# Designing a nanobody against epoxyqueuosine reductase

The target is epoxyqueuosine reductase: MLRTMTAEQIKGRVRELGADLCQIASVARFADAPAGFHPTDIIKDCQSVIVVAVQFPVSTLSSSSPAAYTFVRNKLADKIDSITVQVAAELEKLGGCAVPVPSADPYDYWDDDRRHGQGILSLKHAAVRAGLGKIGKNTLLVNAQFGNMLWLGAIIADQDLEPDTLADYQTCRPNCRICLEACPAKALDGVTIEQYKCRSTSAKYTAGGGGVYACNLCRKVCPLRSGIKDYS

The starting nanobody, numbered sequentially like the target: QVQLQESGGGSVQAGGSLRLSCVASGSTYHFLVMDWYRQAPGKQRELVAGIMYGGDTRYGDFVKGRFTISRDNAKNTVYLQMDSLKPEDTAVYYCAAARPGRDFFGGKYWGHGTQVTVSS

In silico complex, binder last:
Amino acid sequence: MLRTMTAEQIKGRVRELGADLCQIASVARFADAPAGFHPTDIIKDCQSVIVVAVQFPVSTLSSSSPAAYTFVRNKLADKIDSITVQVAAELEKLGGCAVPVPSADPYDYWDDDRRHGQGILSLKHAAVRAGLGKIGKNTLLVNAQFGNMLWLGAIIADQDLEPDTLADYQTCRPNCRICLEACPAKALDGVTIEQYKCRSTSAKYTAGGGGVYACNLCRKVCPLRSGIKDYS
Amino acid sequence: QVQLQESGGGSVQAGGSLRLSCVASGSTYHFLVMDWYRQAPGKQRELVAGIMYGGDTRYGDFVKGRFTISRDNAKNTVYLQMDSLKPEDTAVYYCAAARPGRDFFGGKYWGHGTQVTVSS
Repeated sequence: MLRTMTAEQIKGRVRELGADLCQIASVARFADAPAGFHPTDIIKDCQSVIVVAVQFPVSTLSSSSPAAYTFVRNKLADKIDSITVQVAAELEKLGGCAVPVPSADPYDYWDDDRRHGQGILSLKHAAVRAGLGKIGKNTLLVNAQFGNMLWLGAIIADQDLEPDTLADYQTCRPNCRICLEACPAKALDGVTIEQYKCRSTSAKYTAGGGGVYACNLCRKVCPLRSGIKDYS
Repeated sequence: QVQLQESGGGSVQAGGSLRLSCVASGSTYHFLVMDWYRQAPGKQRELVAGIMYGGDTRYGDFVKGRFTISRDNAKNTVYLQMDSLKPEDTAVYYCAAARPGRDFFGGKYWGHGTQVTVSS
């Protein structure tokens, strides 16, 4: 006899492990996902996608240190991966099938049309389908409470979990161009980002030869950076 | 399959110059970091120079302004101009390329190497 966790039990466990948010999308919400990026491409009998988020510490954007920014970014990815692997393992011990999604790397392949690496599932679009927010013009998820300051993860699961409601609040105004105009690499068009252009201006060495991400400007200048209340 | 092919090695007198090239093939993506390393017999492999996609560069301390790394992103090619060569620059020179990730210097592809020999 299989034991199952409810959606609320899973959310409780994810929060206990240190996540700030956890919401669930039904597999039905992925009907328009491209072939190769659908949850059923990973688990044939997928019923749910569990989306996990942790907050990027806000003061990191105030630092003049690219090393601090890079360190925080990398540690948030590690934290998310630890949480999703742990929860997937617990679901498996209960007889379920669950596959955690890498929060950053490794990538399965490179998308020549978009000129960036792609993982097994788009985390930001899964987050939208789980009701965590909407995609902004700088291509970041915008959440009502945390703005664009979230790092994301997901678990693809064969459990039929109660999905969360979709976000219904306003994000980017139609005429806002702040992030597009601020981008020094002109990597944004309001819908996508050309990662090779972004990295041509943002990937730098320190004086000691270490690699850093030296640009977070499109996140920093966004009026929605800390939540939708910042539009007031 | 990603493959890195070095060229331009050879023998030269001390004080001479060589230009190394490395072409990346079998890839549909750009490399954020491309590097030159070298290894002399009995020594550890060491960084000679590295270059980011956007042109930011770094050099090993022993270079002291004698070498210049550059890249042509459209051709997936990295170059090493080596001037004022010394006998101690004699080594196999390796091209390396890394994909972006959390660690800029993580998983790399390596070329087969090209021999540089500097006679006194």

Nothing here is measured in a lab: the structures are predicted, and each edit is judged by how a model scores the interface.

## CDR2 and the target strand around Y205

Trial 1 makes G50R and D56Y in the binder's CDR2. The variant scores below the starting design, which remains the incumbent. Originally, G50 only grazes target Y205, while D56 lies against target K204 and Y205 and hydrogen-bonds to the Y205 backbone. The variant has no reliable pose. Both new side chains are much larger, so crowding is plausible, but either edit could be responsible.

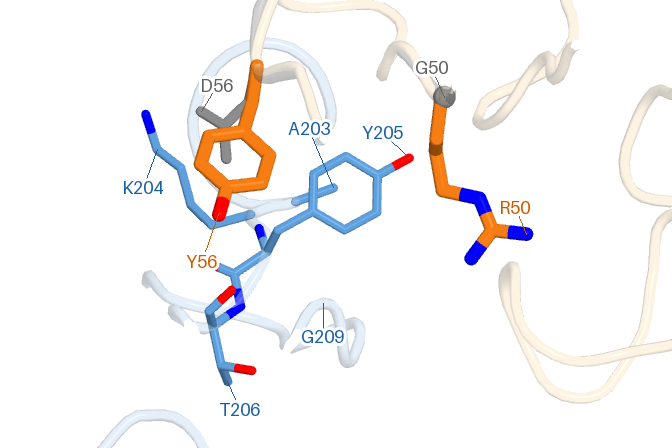
G50R and D56Y overlaid on the earlier pose near target K204 and Y205, with old side chains gray, new ones orange and target residues blue. In every panel, a dashed line is a polar contact in that particular model; the description keeps to bonds found in a majority of the models.

Trial 2 pairs G54N with D56E, and the modelled interface deteriorates. Binder G54 sits at the fringe of target S200, and once again the variant cannot be placed with confidence. Glutamate keeps the charge of D56, whereas asparagine removes the flexibility of a glycine in a loop. That makes G54N the likelier suspect, though the pair cannot establish it.

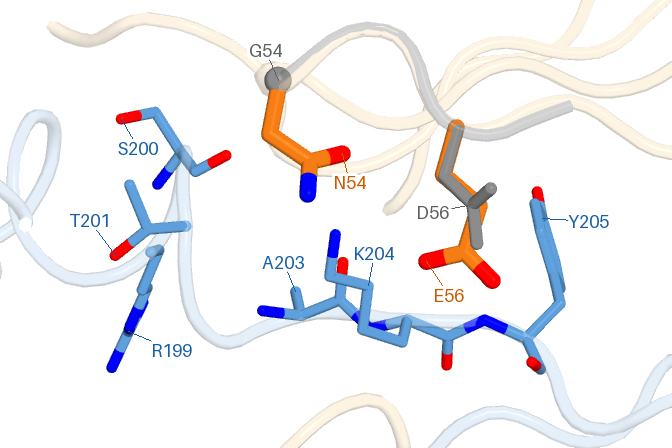
G54N and D56E overlaid on the earlier pose near target S200, K204 and Y205.

Trial 3, I51P with M52R, scores below the incumbent. Binder I51 has little contact with target Y205, but M52 lies along target A203, K204 and Y205. No dependable pose emerges for the variant. Proline removes a backbone NH, and arginine would bring a positive charge near the target's lysine, so either could disturb the fit.

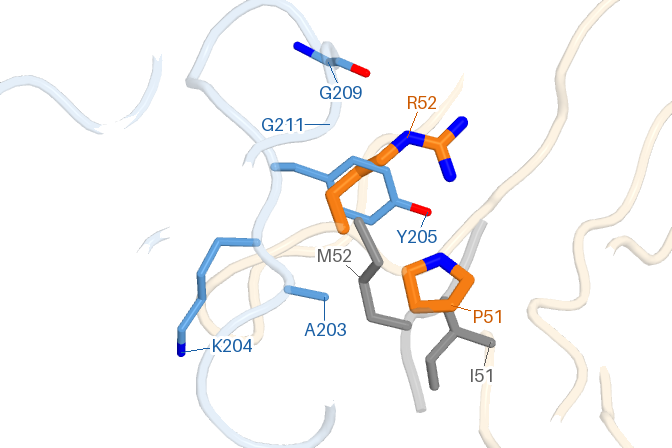
I51P and M52R overlaid on the earlier pose near target A203, K204 and Y205.

## The target helix at Y196 and R199

Trial 4 combines Y53W in CDR2 with R99E in CDR3. The modelled interface improves, and this variant becomes the incumbent. Binder Y53 rested on target Y196 and S200; the broader tryptophan reaches W110, Y196 and R199. Binder R99 only brushed target W110, and E99 now sits near target D105, a pairing of like charges that would normally be unfavorable.

The pose also shifts. The backbones of binder H30 and P100 gain hydrogen bonds to target R199 and N74, respectively, and binder L32 meets target Y213. Binder R102 loses its contact with target A77 and its salt bridge to D81, and binder F104 leaves target A203. The larger ring is an appealing explanation for the gain, but neither edit is tested alone.

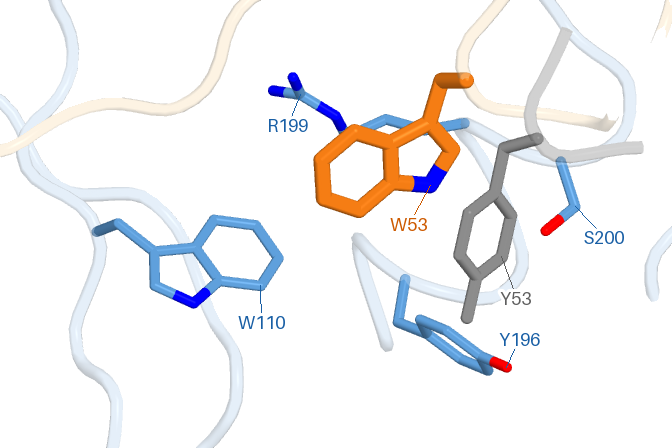
Y53W beside target W110, Y196, R199 and S200.

With H30D and W53T in trial 5, the design scores below the incumbent. The pose moves, and binder D30 keeps contact with target W110 and gains a salt bridge to R115, but loses the backbone hydrogen bond to R199. The small T53 retains only target Y196 among the tryptophan's partners. The new salt bridge apparently does not make up for what is lost.

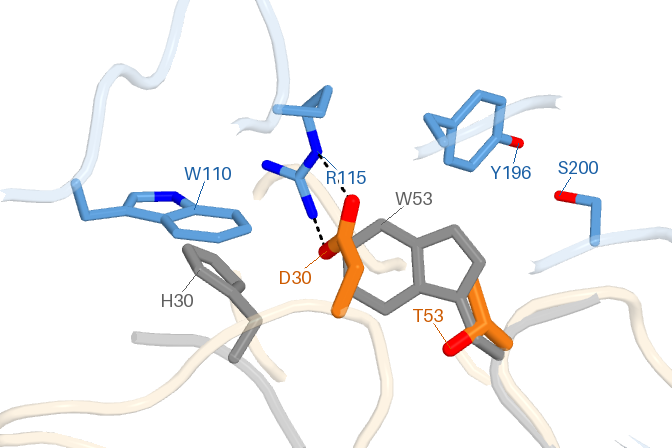
H30D and W53T near target W110, R115 and Y196, with the old binder laid onto the new pose.

## CDR3 and the target strand from G211 to Y213

Trial 6 makes the single edit P100N, and the modelled interface deteriorates. Binder P100 nestles against target G211, V212 and Y213 while its backbone bonds to N74. Asparagine keeps none of this and merely skims target D105.

In the shifted pose, binder H30, L32 and R58 pick up target Y196, A203 and G209, respectively. However, H30 loses its bond to target R199, L32 leaves Y213, and W53 leaves R199. Proline's rigid, nonpolar ring probably both fits this patch and holds the loop in shape.

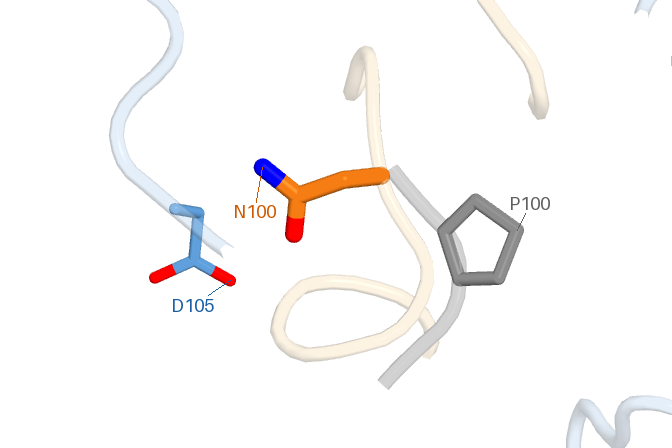
P100N near target D105, with the old binder laid onto the new pose.

## CDR1 and CDR2 along the target's R199 to G209

Trial 7 brings together D35E and I51N and scores far below the incumbent. Binder D35 is at the margin of target Y205, and the backbone of I51 now hydrogen-bonds to that residue. The variant yields no trustworthy pose. Asparagine could make the same backbone bond in principle, so the contacts do not explain the drop. Position 51 usually faces a nanobody's core, where a polar side chain may unsettle CDR2.

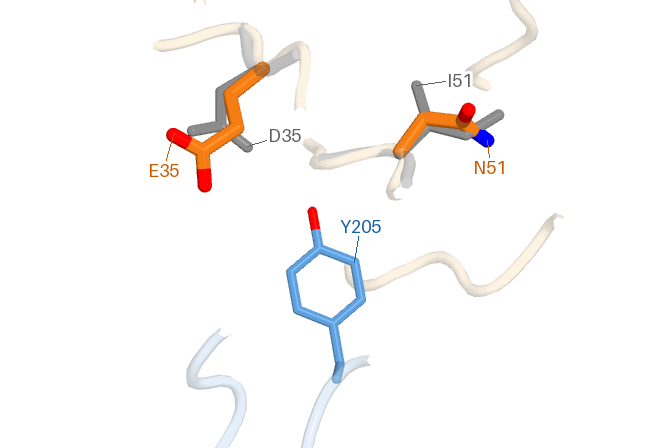
D35E and I51N overlaid on the earlier pose near target Y205.

Trial 8, L32M, scores about level with the incumbent, so leucine stays. Binder L32 touches target R199 and Y213; methionine keeps R199 and trades Y213 for A203. These similarly sized hydrophobic side chains seem to fill the space equally well.

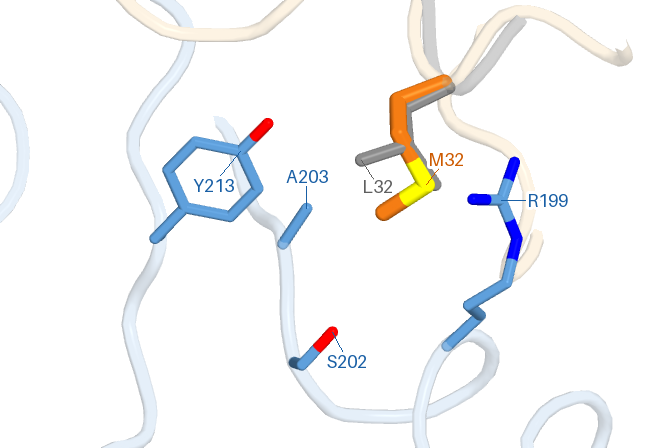
L32M among target R199, S202, A203 and Y213.

In trial 9, T28L and G50L are made together, and the modelled interface deteriorates sharply. Binder T28 has no consistent target contact, G50 has only a glancing one with Y205, and the variant's placement is uncertain. Both trials that enlarge G50 fare poorly, suggesting little room there, although each includes a second edit.

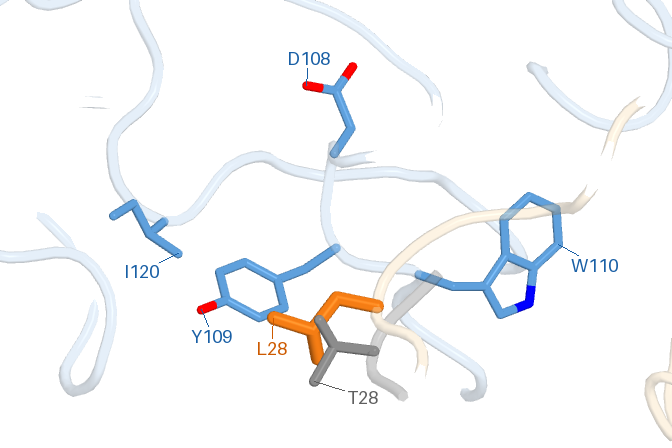
T28L overlaid on the earlier pose near target D108, Y109 and W110.

Trial 10 changes only R58K. It scores above the incumbent and replaces it. Like arginine, binder K58 lies against target Y205 and hydrogen-bonds to the backbone of G209, but it also packs against G209 itself. Elsewhere, binder L32 gains contact with target A203. Lysine's smaller tip may settle closer to this glycine while keeping the charge and the hydrogen bond.

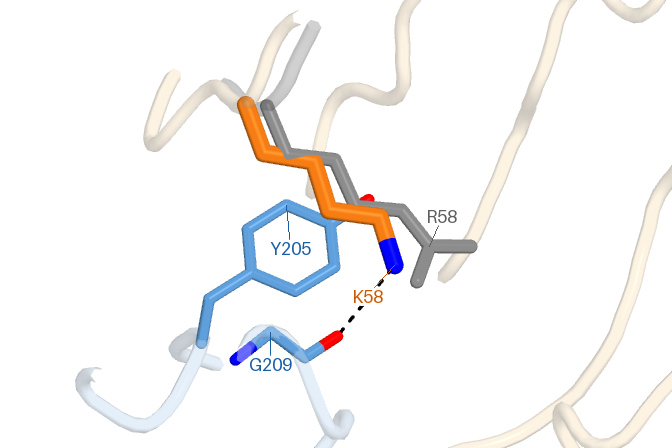
R58K beside target Y205 and G209.

Trial 11 introduces H30V and L32F, and the modelled interface deteriorates. Binder H30 by now packs against and hydrogen-bonds to target W110, in addition to its backbone bond to R199. Valine loses all of these and just reaches target Y107. Binder F32 keeps the leucine's contacts with target R199, A203 and Y213 and adds Y107. The losses point toward position 30, though the phenylalanine may also be too bulky.

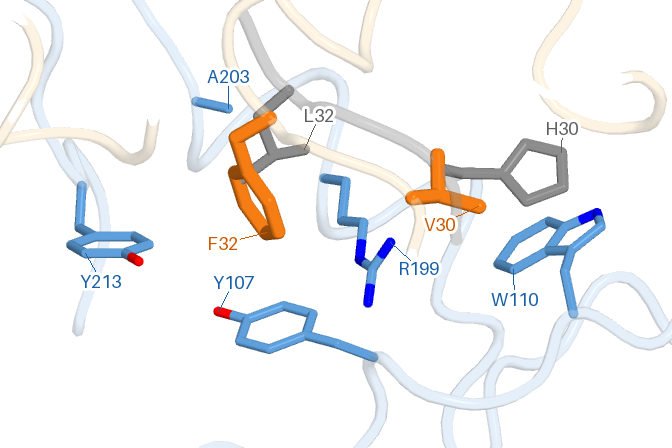
H30V and L32F among target Y107, W110, R199, A203 and Y213.

Trial 12, V33L with D56E, scores above the incumbent, and both edits are carried forward. Binder V33 lightly touches target Y205, and leucine adds an equally light touch on G211. Binder E56 keeps the aspartate's packing and hydrogen bond with target Y205 but gives up K204. These small changes do not clearly explain the gain. Glutamate is evidently acceptable here, which strengthens the suspicion of G54N in trial 2, although the surrounding design has since changed.

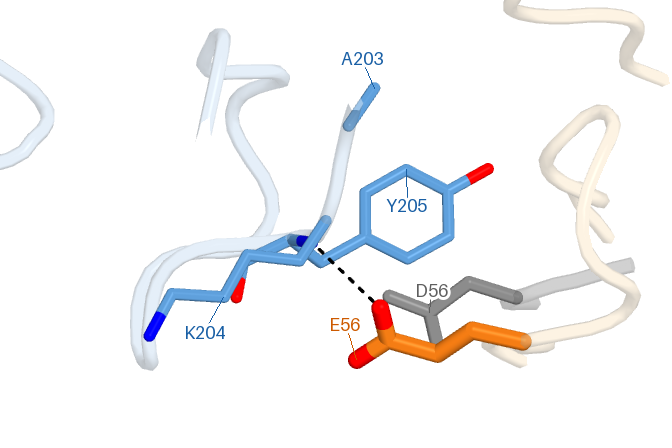
D56E beside target A203, K204 and Y205.

## The target's P106 loop and the patch around Y213

Trial 13 makes Y29W and W53T, and the modelled interface deteriorates. Binder Y29 touches only target P106, whereas W29 spreads over P106, Y107, D108, Y196 and R199 and bonds to R199 through its backbone. Meanwhile, binder H30 loses its own bond to that arginine. Binder W53 had packed against target Y196 and R199 and bonded to the Y196 backbone; threonine only grazes S200. W53T appears in both this trial and trial 5, suggesting that contacts gained in CDR1 do not replace the ring at 53.

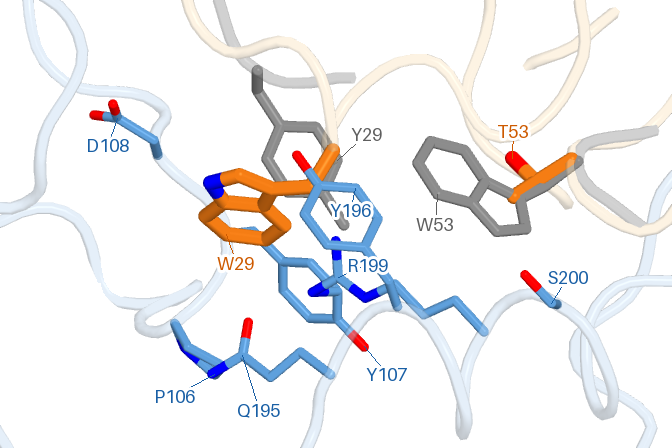
Y29W and W53T near target P106, Y107, Y196 and R199, with the old binder laid onto the new pose.

Trial 14 pairs L32I with P100L and scores far below the incumbent. Binder L32 and P100 both contact target Y213, with L32 also on R199 and P100 also on G211, V212 and N74. The variant has no credible pose. Both replacements are hydrophobic, so shape may be the problem: isoleucine branches close to the backbone, and leucine lacks proline's constraint. Their effects cannot be separated, but trial 6 independently supports proline.

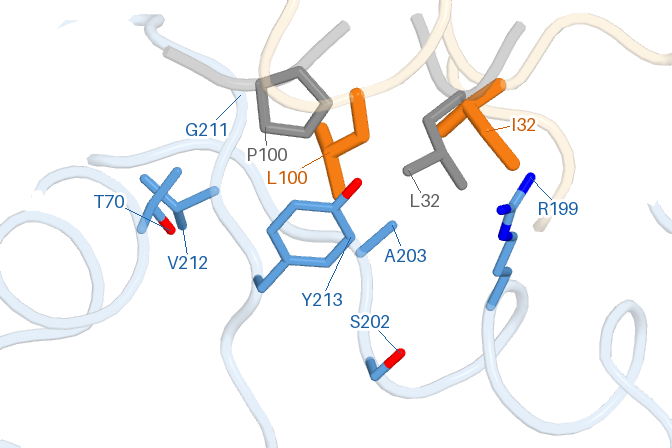
L32I and P100L overlaid on the earlier pose near target R199, G211, V212 and Y213.

## What the target wants from a binder

The best design is that of trial 12, carrying V33L, Y53W, D56E, R58K and R99E. It scores far above the start, and its interface is predicted with moderate confidence.

Its sequence is: QVQLQESGGGSVQAGGSLRLSCVASGSTYHFLLMDWYRQAPGKQRELVAGIMWGGETKYGDFVKGRFTISRDNAKNTVYLQMDSLKPEDTAVYYCAAAEPGRDFFGGKYWGHGTQVTVSS

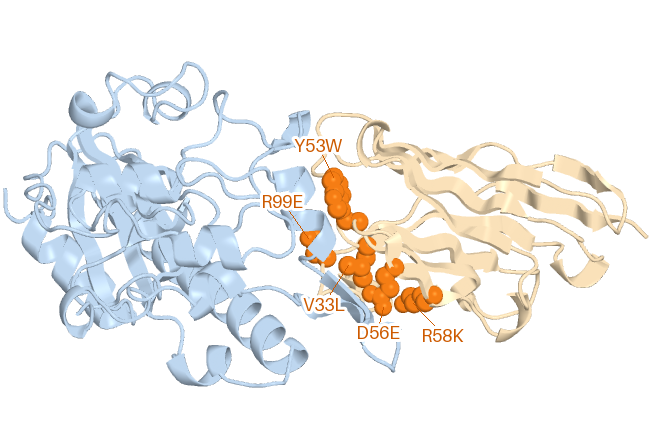
The final complex, with the target pale blue, the binder pale orange and side chains that differ from the start as orange spheres.

Along the target's A203 to G209, the predictions favor a binder that combines packing with hydrogen bonds. Binder M52 supplies a flexible nonpolar surface, the backbone of I51 bonds to target Y205, and E56 and K58 bond to the target backbone at Y205 and G209. Lysine over arginine at 58 is the only gain traced to a single edit.

At the target's Y196 and R199, the predictions favor a large aromatic at binder position 53, histidine at 30, and leucine or methionine at 32. In CDR3, they favor proline at 100 against target G211 to Y213. Its neighbors, never edited, add polar contacts: binder G101 and D103 bond to the target's G211 backbone, and R102 forms a salt bridge with target D78.

The predictions argue against replacing binder P100. With less certainty, because these edits come in pairs, they also disfavor shrinking W53, enlarging G50 or G54, and replacing H30, I51 or M52. A new salt bridge or a wider patch of contact is not expected to strengthen binding if established contacts are lost along the way.